Designing a minibinder for a basic patch on a Bacteroidales nuclease domain

Lysine and arginine pose a double problem for a binder: their charged tips need polar partners or water, while their long stems offer surface for packing. This site is rich in both, with tyrosine and histidine among them. The target is a Phage-Barnase-EndoU-ColicinE5/D-RelE like nuclease 2 domain-containing protein from Bacteroidales, and the binder is a helical protein of 75 residues. All structures and binding outcomes here are computer predictions, not measurements.

Target sequence: MPLNLIKTYNSLLELDAFDEEERNASLMGIFKRDFVDSGNYFRQKKVLPTLSQGKNTLSIFFNHLITMEDRLHRERIYDRNRAVRLHWIKYHLEERQPEHLQVFSVKDKVAIRTYLYDVQESYVIVLEPRGDNRYYLLTAYYLLGRNRYKIEHKLKRRLAKVY

Starting binder: MSERLLELFADVVDKFDDGDITIDILLEDDEFQKEFVKKLIKELNISETTAEEFLEEVKEFFKKLKEEDEKEEKQ

Here is the predicted structure of the unmutated complex.
């Protein structure tokens, strides 16, 4: 019985009792439901995985959603905080509780980024608008206390329009 | 640490060419810290001593936050 498949916002997936293989199988079930078996839209625009890799893109995308960069070892490592919230991404893209979100765009260096910032739950989804008709999902993460200053600073610099 | 000081820090971080500066690099990388002091002097028009004091206050603040983050990750 896949208990995690019935979890919704803002409950966390139950992963701690699993070994790595069981954990990844449970997470893959969530990923398939939310990103493979259905399309994602944010405000009527299609949301796509980042296409930079060019081949097994969904497998790479799945891995990026549940890992973080370990700069010391120059590799990606499993990130529990991302993993237990994997089902929150689709929930927020659908804006099912918009009162929990600060939705804004900023110009970051050379590109516009659109942020869905769940202030109360410290969760951030980052989209890149591409033309008038789609987004790429760049990342989604739990906001550690030491990193909160950065998203709060971006919010103060928000553009007048959400792109 | 005051909210104004934190905003000044964030403004200076934004002026580095590399947008992927992390708090871990700030706390641990001596070469980055030296570059950060130079950036503080230039952007805020302050003395080297004042810039070094600013950086030490920032480091202390983020060290505490990092320790709190690490405690929460273990729970």
């Amino acid at each position: 019985m896949p208990l995690n498949l019935i979890k919704t916002y803002n409950s966390l997936l139950e992963l701690d009792a699993f070994d790595e293989e069981e954990r990844n199988a449970s997470l893959m079930g969530i990923f398939k439901r939310d990103f493979v078996d259905s399309g994602n839209y944010f405000r009527q625009k299609k949301v796509l995985p980042t296409l930079s890799q060019g081949k097994n893109t969904l497998s790479i995308f799945f891995n990026h959603l549940i890992t973080m960069e370990d700069r010391l070892h120059r590799e990606r490592i499993y990130d529990r905080n991302r993993a237990v919230r994997l089902h929150w991404i689709k929930y927020h893209l659908e804006e099912r509780q918009p009162e929990h979100l600060q939705v804004f765009s900023v110009k970051d260096k050379v590109a516009i980024r659109t942020y869905l910032y769940d202030v109360q739950e410290s969760y951030v989804i980052v989209l890149e608008p591409r033309g008038d008709n789609r987004y790429y999902l760049l990342t989604a993460y739990y906001l550690l206390g030491r990193n909160r200053y950065k998203i709060e600073h971006k919010l103060k610099r928000r553009l007048a329009k959400v792109y | 640490m005051s909210e104004r000081l934190l905003e000044l820090f964030a403004d200076v971080v934004d002026k580095f060419d590399d947008g992927d500066i992390t708090i871990d690099i700030l706390l641990e990388d001596d070469e980055f810290q030296k570059e950060f002091v130079k950036k503080l002097i230039k952007e805020l028009n302050i003395s080297e001593t004042t810039a070094e004091e600013f950086l030490e206050e920032v480091k202390e603040f983020f060290k505490k936050l990092k320790e709190e983050d690490e405690k929460e990750e273990k729970q």

At the start, the binder's first helix lies against target Y149 and H153, its second and fourth helices meet target R146, and the loop after the first helix reaches target K109 and K150. Each trial alters the best design so far, called the template.

Trial 1. Carrying D29E, in a loop, the binder is predicted to bind about as well as the template. The aspartate has no stable contact, while the longer glutamate reaches target L72, and binder E7 gains a hydrogen bond to target H153. These additions seem to count for little, and the change is not kept.

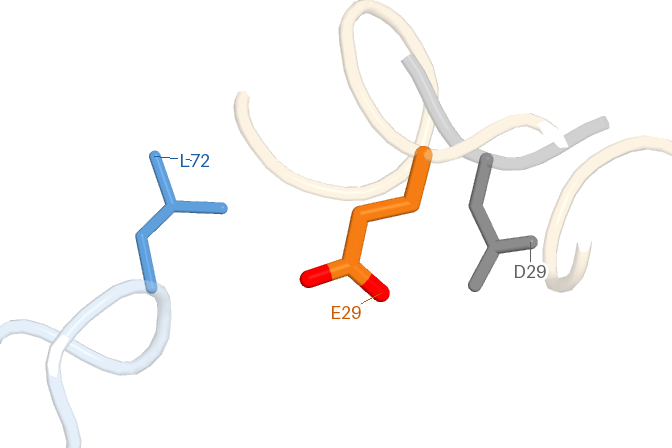
D29E near target L72, with the old side chain in gray, the new one in orange and the target in blue. Only one of the repeated predictions is pictured each time, with dashes for its possible hydrogen bonds; a bond that most other predictions lack is treated as absent in the text.

Trial 2. According to the structural model, A10L in the first helix increases binding. Both side chains rest on target Y149 and H153, but leucine probably covers more of these rings. The pose also shifts: binder V13 meets target K150, and binder D14 gains a salt bridge to target K154 while losing its hydrogen bond to H153. The benefit may therefore be partly indirect. This design becomes the template.

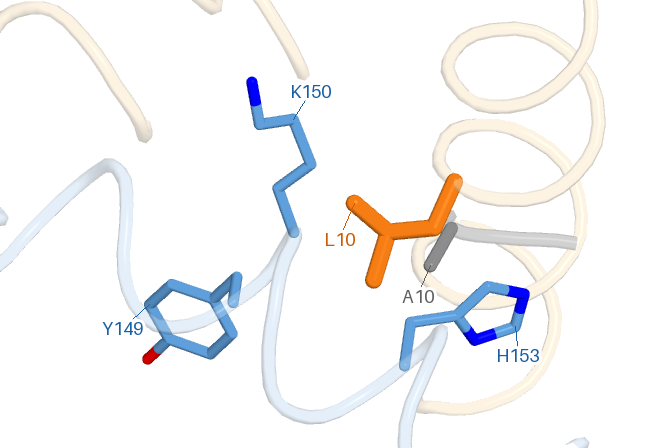
A10L with target Y149, K150 and H153.

Trial 3. The model says I25V, in the second helix, greatly weakens the interface. Isoleucine packs against target E69 and R71, whereas valine, one carbon smaller, reaches only R71. Binder D20 also loses its salt bridges to target R76 and R82, suggesting that the extra bulk helps position the preceding loop. I25 stays.

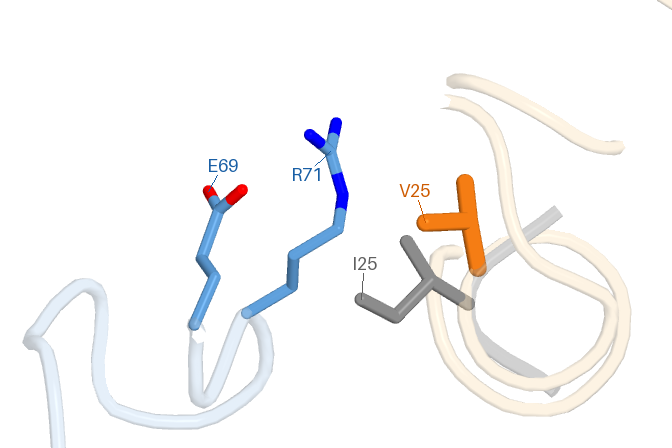
I25V with target E69 and R71.

Trial 4. With D14E, K15H, F62D and E73Q, the binder is predicted to bind far less tightly. In the first helix, E14 keeps the salt bridge to target R157 but loses the one to K154, and position 15 only grazes target K109 either way. In the fourth helix, D62 trades aromatic packing on target Y149 for a salt bridge to R146, and Q73 loosens from target L144. The lost bridge and lost ring are both plausible costs, but cannot be separated. None of the changes is kept.

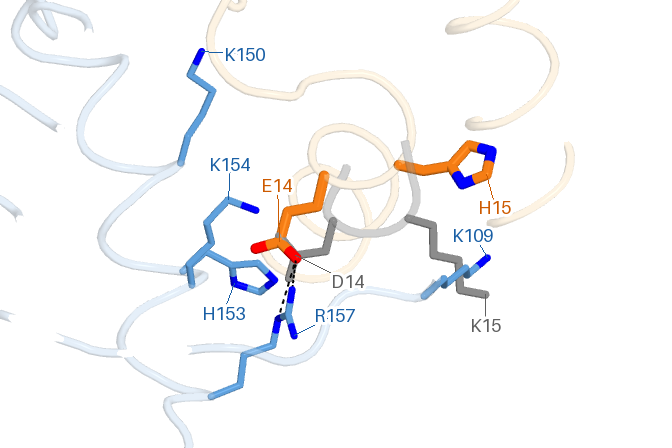
D14E and K15H with target K109, K150, H153, K154 and R157.

Trial 5. If E73L goes ahead, predicted binding stays about level with the template. Both glutamate and leucine pack on target L144. A hydrophobic match apparently adds little this near the binder's end, where solvent is probably close. E73 stays.

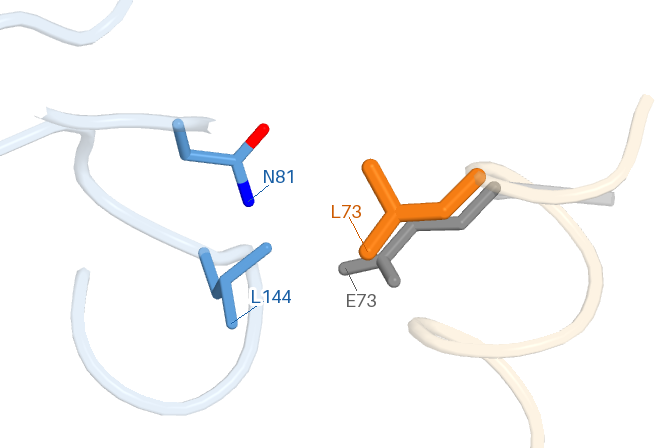
E73L with target N81 and L144.

Trial 6. The computed verdict on D17Y is sharply reduced binding. In the template, this loop aspartate bridges target K150 and K154, and its backbone hydrogen-bonds to target R113. With tyrosine, the model cannot place the binder reliably. A large neutral ring is probably a poor substitute for a compact charge between lysines, and D17 is retained.

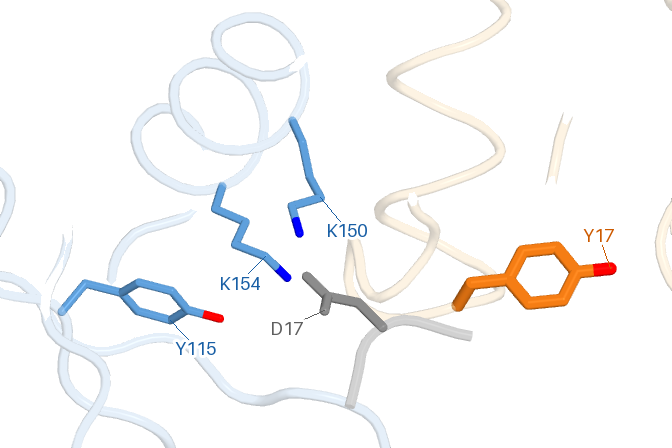
D17Y, overlaid on the earlier design's pose, with target Y115, K150 and K154.

Trial 7. The binder carrying D14P falls far short of the template in predicted binding. Aspartate forms salt bridges with target K154 and R157, while proline only brushes D108, K109 and K154. Binder D17 loses its bridge to K154 too. Proline removes the charge and lacks the backbone NH that a helix uses, so both effects may contribute. D14 stays.

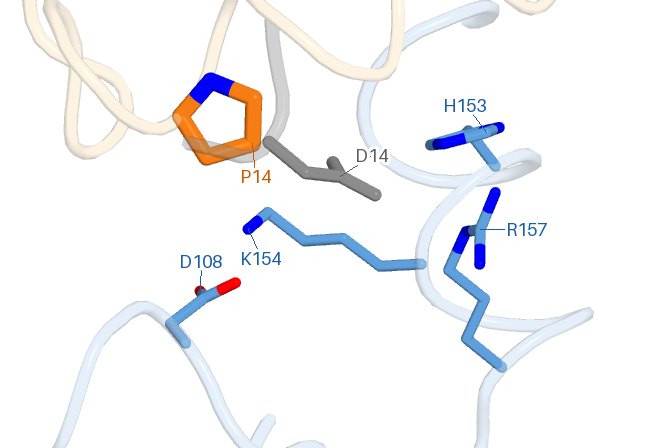
D14P with target D108, H153, K154 and R157.

Trial 8. In the structural model, E73M leaves binding essentially unaffected. Glutamate's packing on target L144 gives way to glancing contact with N81 and L144. As with leucine, the position appears peripheral, and the template stands.

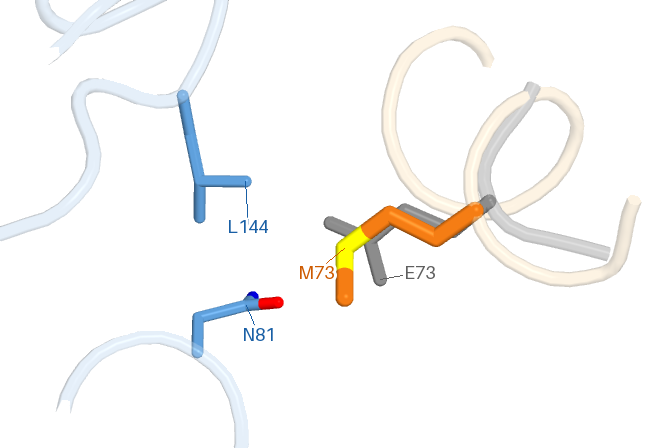
E73M with target N81 and L144.

Trial 9. The model says D17Q, I25W, F61W and E73W together severely weaken the interface. No dependable pose emerges. Glutamine removes the charge that pairs with target K150 and K154, and tryptophans replace smaller residues against target R71, Y149 and L144, respectively. Lost charge and crowding could each be responsible. The set is dropped.

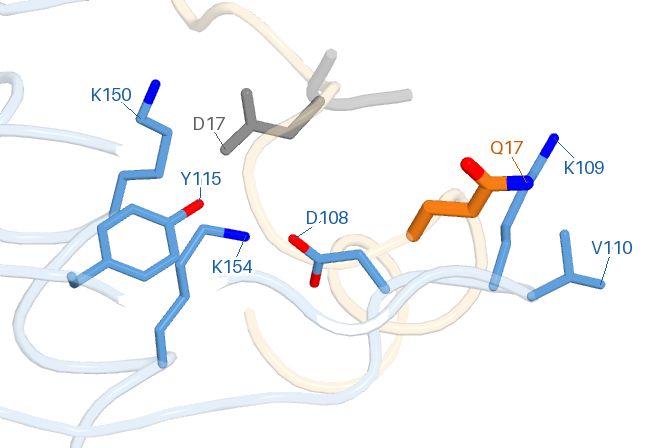
D17Q, overlaid on the earlier design's pose, with target D108, K109, V110, Y115, K150 and K154.

Trial 10. With L10N, I21T, I23V and D29E, the binder appears in the model to bind more tightly. N10 keeps leucine's contact with target H153 but gives up Y149. In the loop, T21 preserves the backbone hydrogen bond to target K150. At the start of the second helix, V23 keeps the backbone bond to target N147 and adds packing on R146 and K150, perhaps because a smaller side chain sits closer. E29 now forms a salt bridge with target R71, although D29E alone was neutral earlier. No single change can take the credit, and all four enter the template.

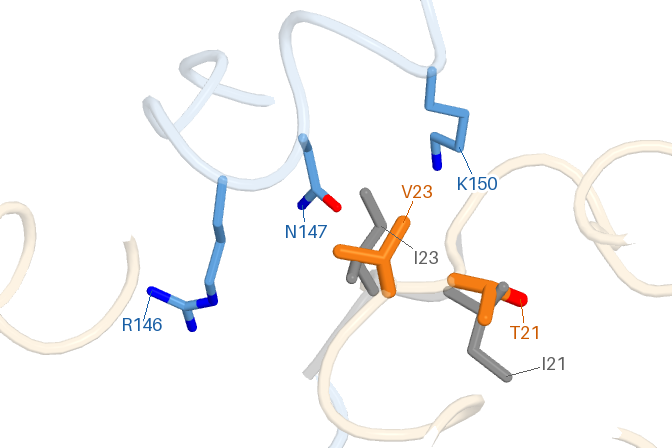
I23V and I21T with target R146, N147 and K150.

Trial 11. If E73L is made on this template, predicted binding is again about matched. Either side chain merely skims target N81 and L144. Elsewhere, binder E28 gains packing on target R71, and binder D17 loses its backbone bond to target R113, with no clear net effect. E73 stays.

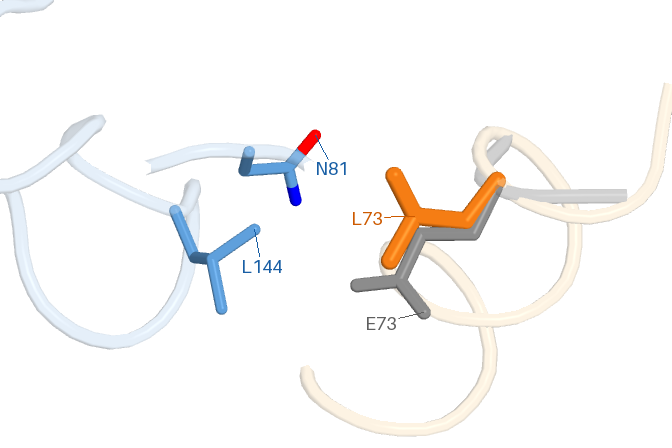
E73L beside target N81 and L144.

Trial 12. The model's verdict on N10G is reduced binding. Asparagine packs on target H153, which glycine hardly reaches, and glycine also tends to destabilize helices. Taken with A10L, this suggests that position 10 benefits from enough side chain to cover the histidine. N10 is retained.

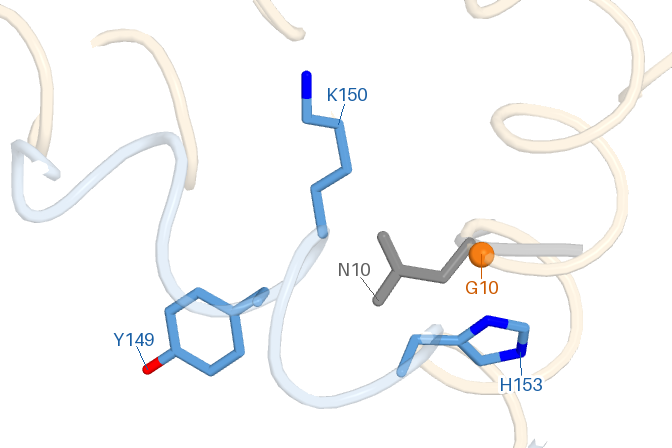
N10G with target Y149, K150 and H153.

Trial 13. Carrying L6D, D14E, G19N and L65K, the binder is predicted to underperform the template badly. Its placement becomes uncertain, so the new contacts are unknown. Charges replace L6 and L65, which both pack on target Y149, and K65 would also face the positive target R146. E14 lengthens the partner of target K154 and R157, while N19 adds bulk where the loop passes target Y115 and Y141. Any of these could hurt, and none is kept.

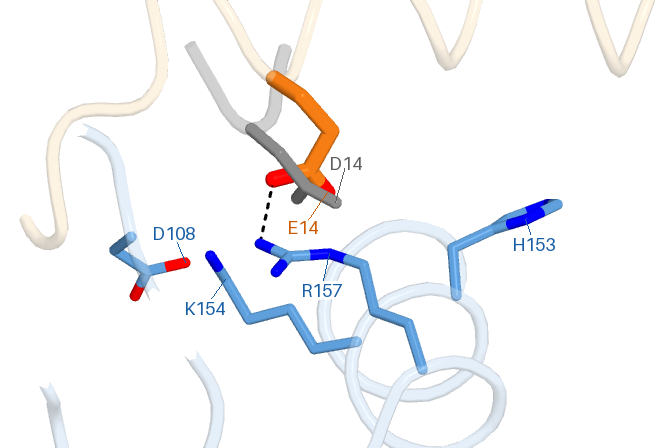
D14E with target D108, H153, K154 and R157.

Trial 14. According to the model, L6F, D14N, D20E and D24P together decrease binding drastically. Again there is no trustworthy pose. N14 and P24 remove charges that pair with target K154, R157 and R146. E20 lengthens a residue fitted to target R76, R82 and T139, and F6 adds bulk against target Y149. Disrupted charge pairing is a likely contributor, though not isolated here. The template stands.

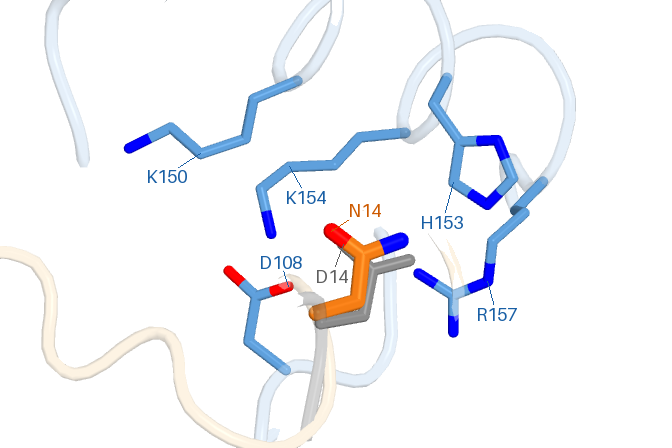
D14N, overlaid on the earlier design's pose, with target D108, K150, H153, K154 and R157.

Trial 15. The model says V13Y, in the first helix, weakens the interface considerably. Tyrosine still packs on target K150, but binder T21 loses its backbone bond to that lysine and contacts target R71 instead, and binder V23 loses its packing on K150. The ring seems to displace its neighbours, so V13 stays.

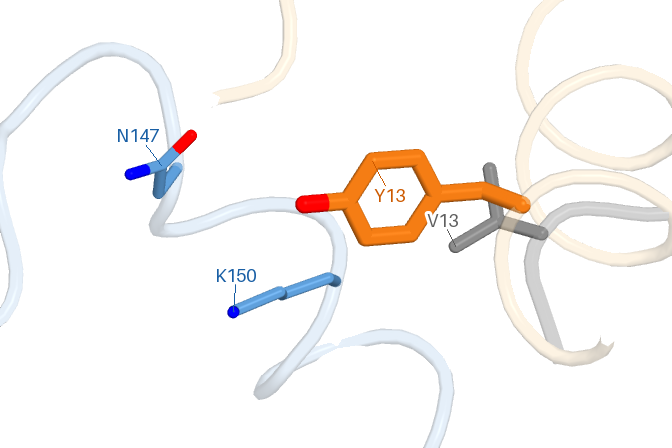
V13Y with target N147 and K150.

Trial 16. With Q33R, in the third helix, the binder is expected to bind about as tightly as before. Neither side chain makes lasting contact with the target, which probably explains why the added positive charge is tolerated. A new hydrogen bond from binder D14 to target H153 brings no evident benefit. Q33 stays.

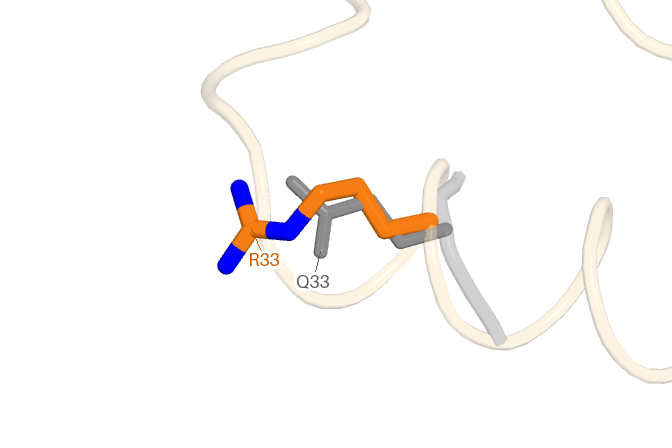
Q33R, with no target residue close enough to be drawn.

Trial 17. If T22N goes ahead, the template is outperformed in predicted binding. Threonine in this loop only packs on target N147, whereas asparagine hydrogen-bonds to it. Binder G19 gains a backbone bond to target Y141, and binder D20 packs on that ring. The better polar match apparently outweighs the loss of the D20 bridge to target R76, the D17 bond to target R113 and the V23 packing on target R146. This design becomes the template.

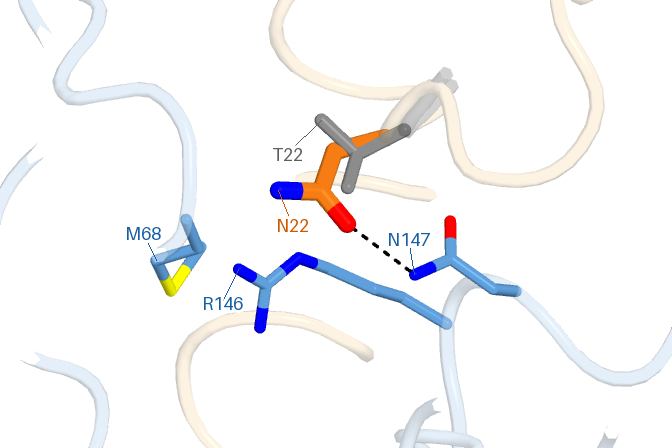
T22N with target M68, R146 and N147.

Trial 18. The predicted verdict on D14R, D18E, N22Q and L65M is greatly reduced binding. The model finds no convincing pose. R14 would bring a positive charge to target K154 and R157, a plausible source of repulsion despite the nearby target D108. The other changes lengthen the partners of target K109, N147, and R146 with Y149, respectively. Their separate effects are unknown, and the set is dropped.

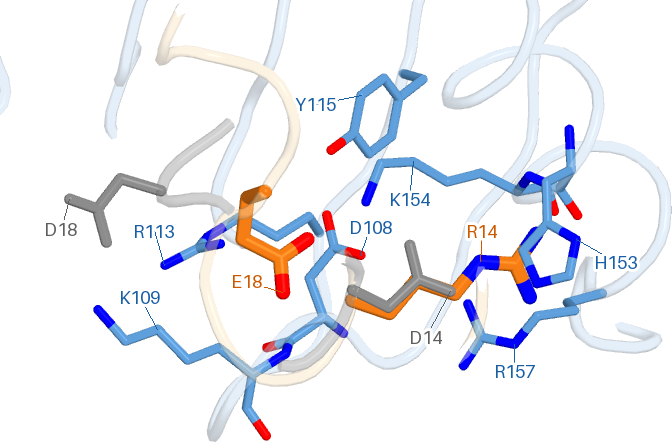
D18E and D14R, overlaid on the earlier design's pose, with target D108, K109, R113, Y115, H153, K154 and R157.

The best design is that of trial 17, which differs from the start by A10N, I21T, T22N, I23V and D29E. Its modelled interface is confident, and its predicted binding is far better than the starting binder's.

Final binder: MSERLLELFNDVVDKFDDGDTNVDILLEEDEFQKEFVKKLIKELNISETTAEEFLEEVKEFFKKLKEEDEKEEKQ

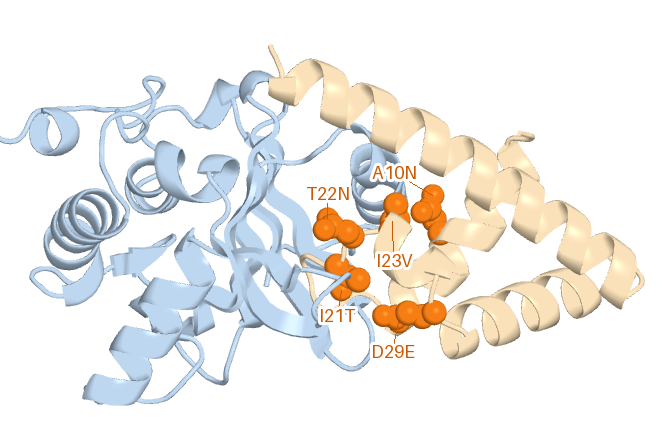
The final complex, with the target pale blue, the binder pale orange and side chains that differ from the start as orange spheres.

The predictions favor short acidic side chains facing this target's positive charges. Binder D14 and D17 pair with target K150, K154 and R157, and every design replacing either fares far worse. Binder D18 and D20 meet target K109 and R82, and binder D24 and D69 meet target R146. Binder L6, F61, F62 and L65 supply hydrophobic cover for target Y149. Support for these other positions comes from contacts and, for most, from grouped changes.

Single changes favor asparagine at binder position 22 for target N147, isoleucine at 25 against target R71, compact valine at 13 against target K150, and a medium-sized side chain at 10 against target H153. The predictions argue against tyrosine at 13 or 17, proline at 14, glycine at 10 and shortening I25, while the changes tried at 33 and 73 make little difference.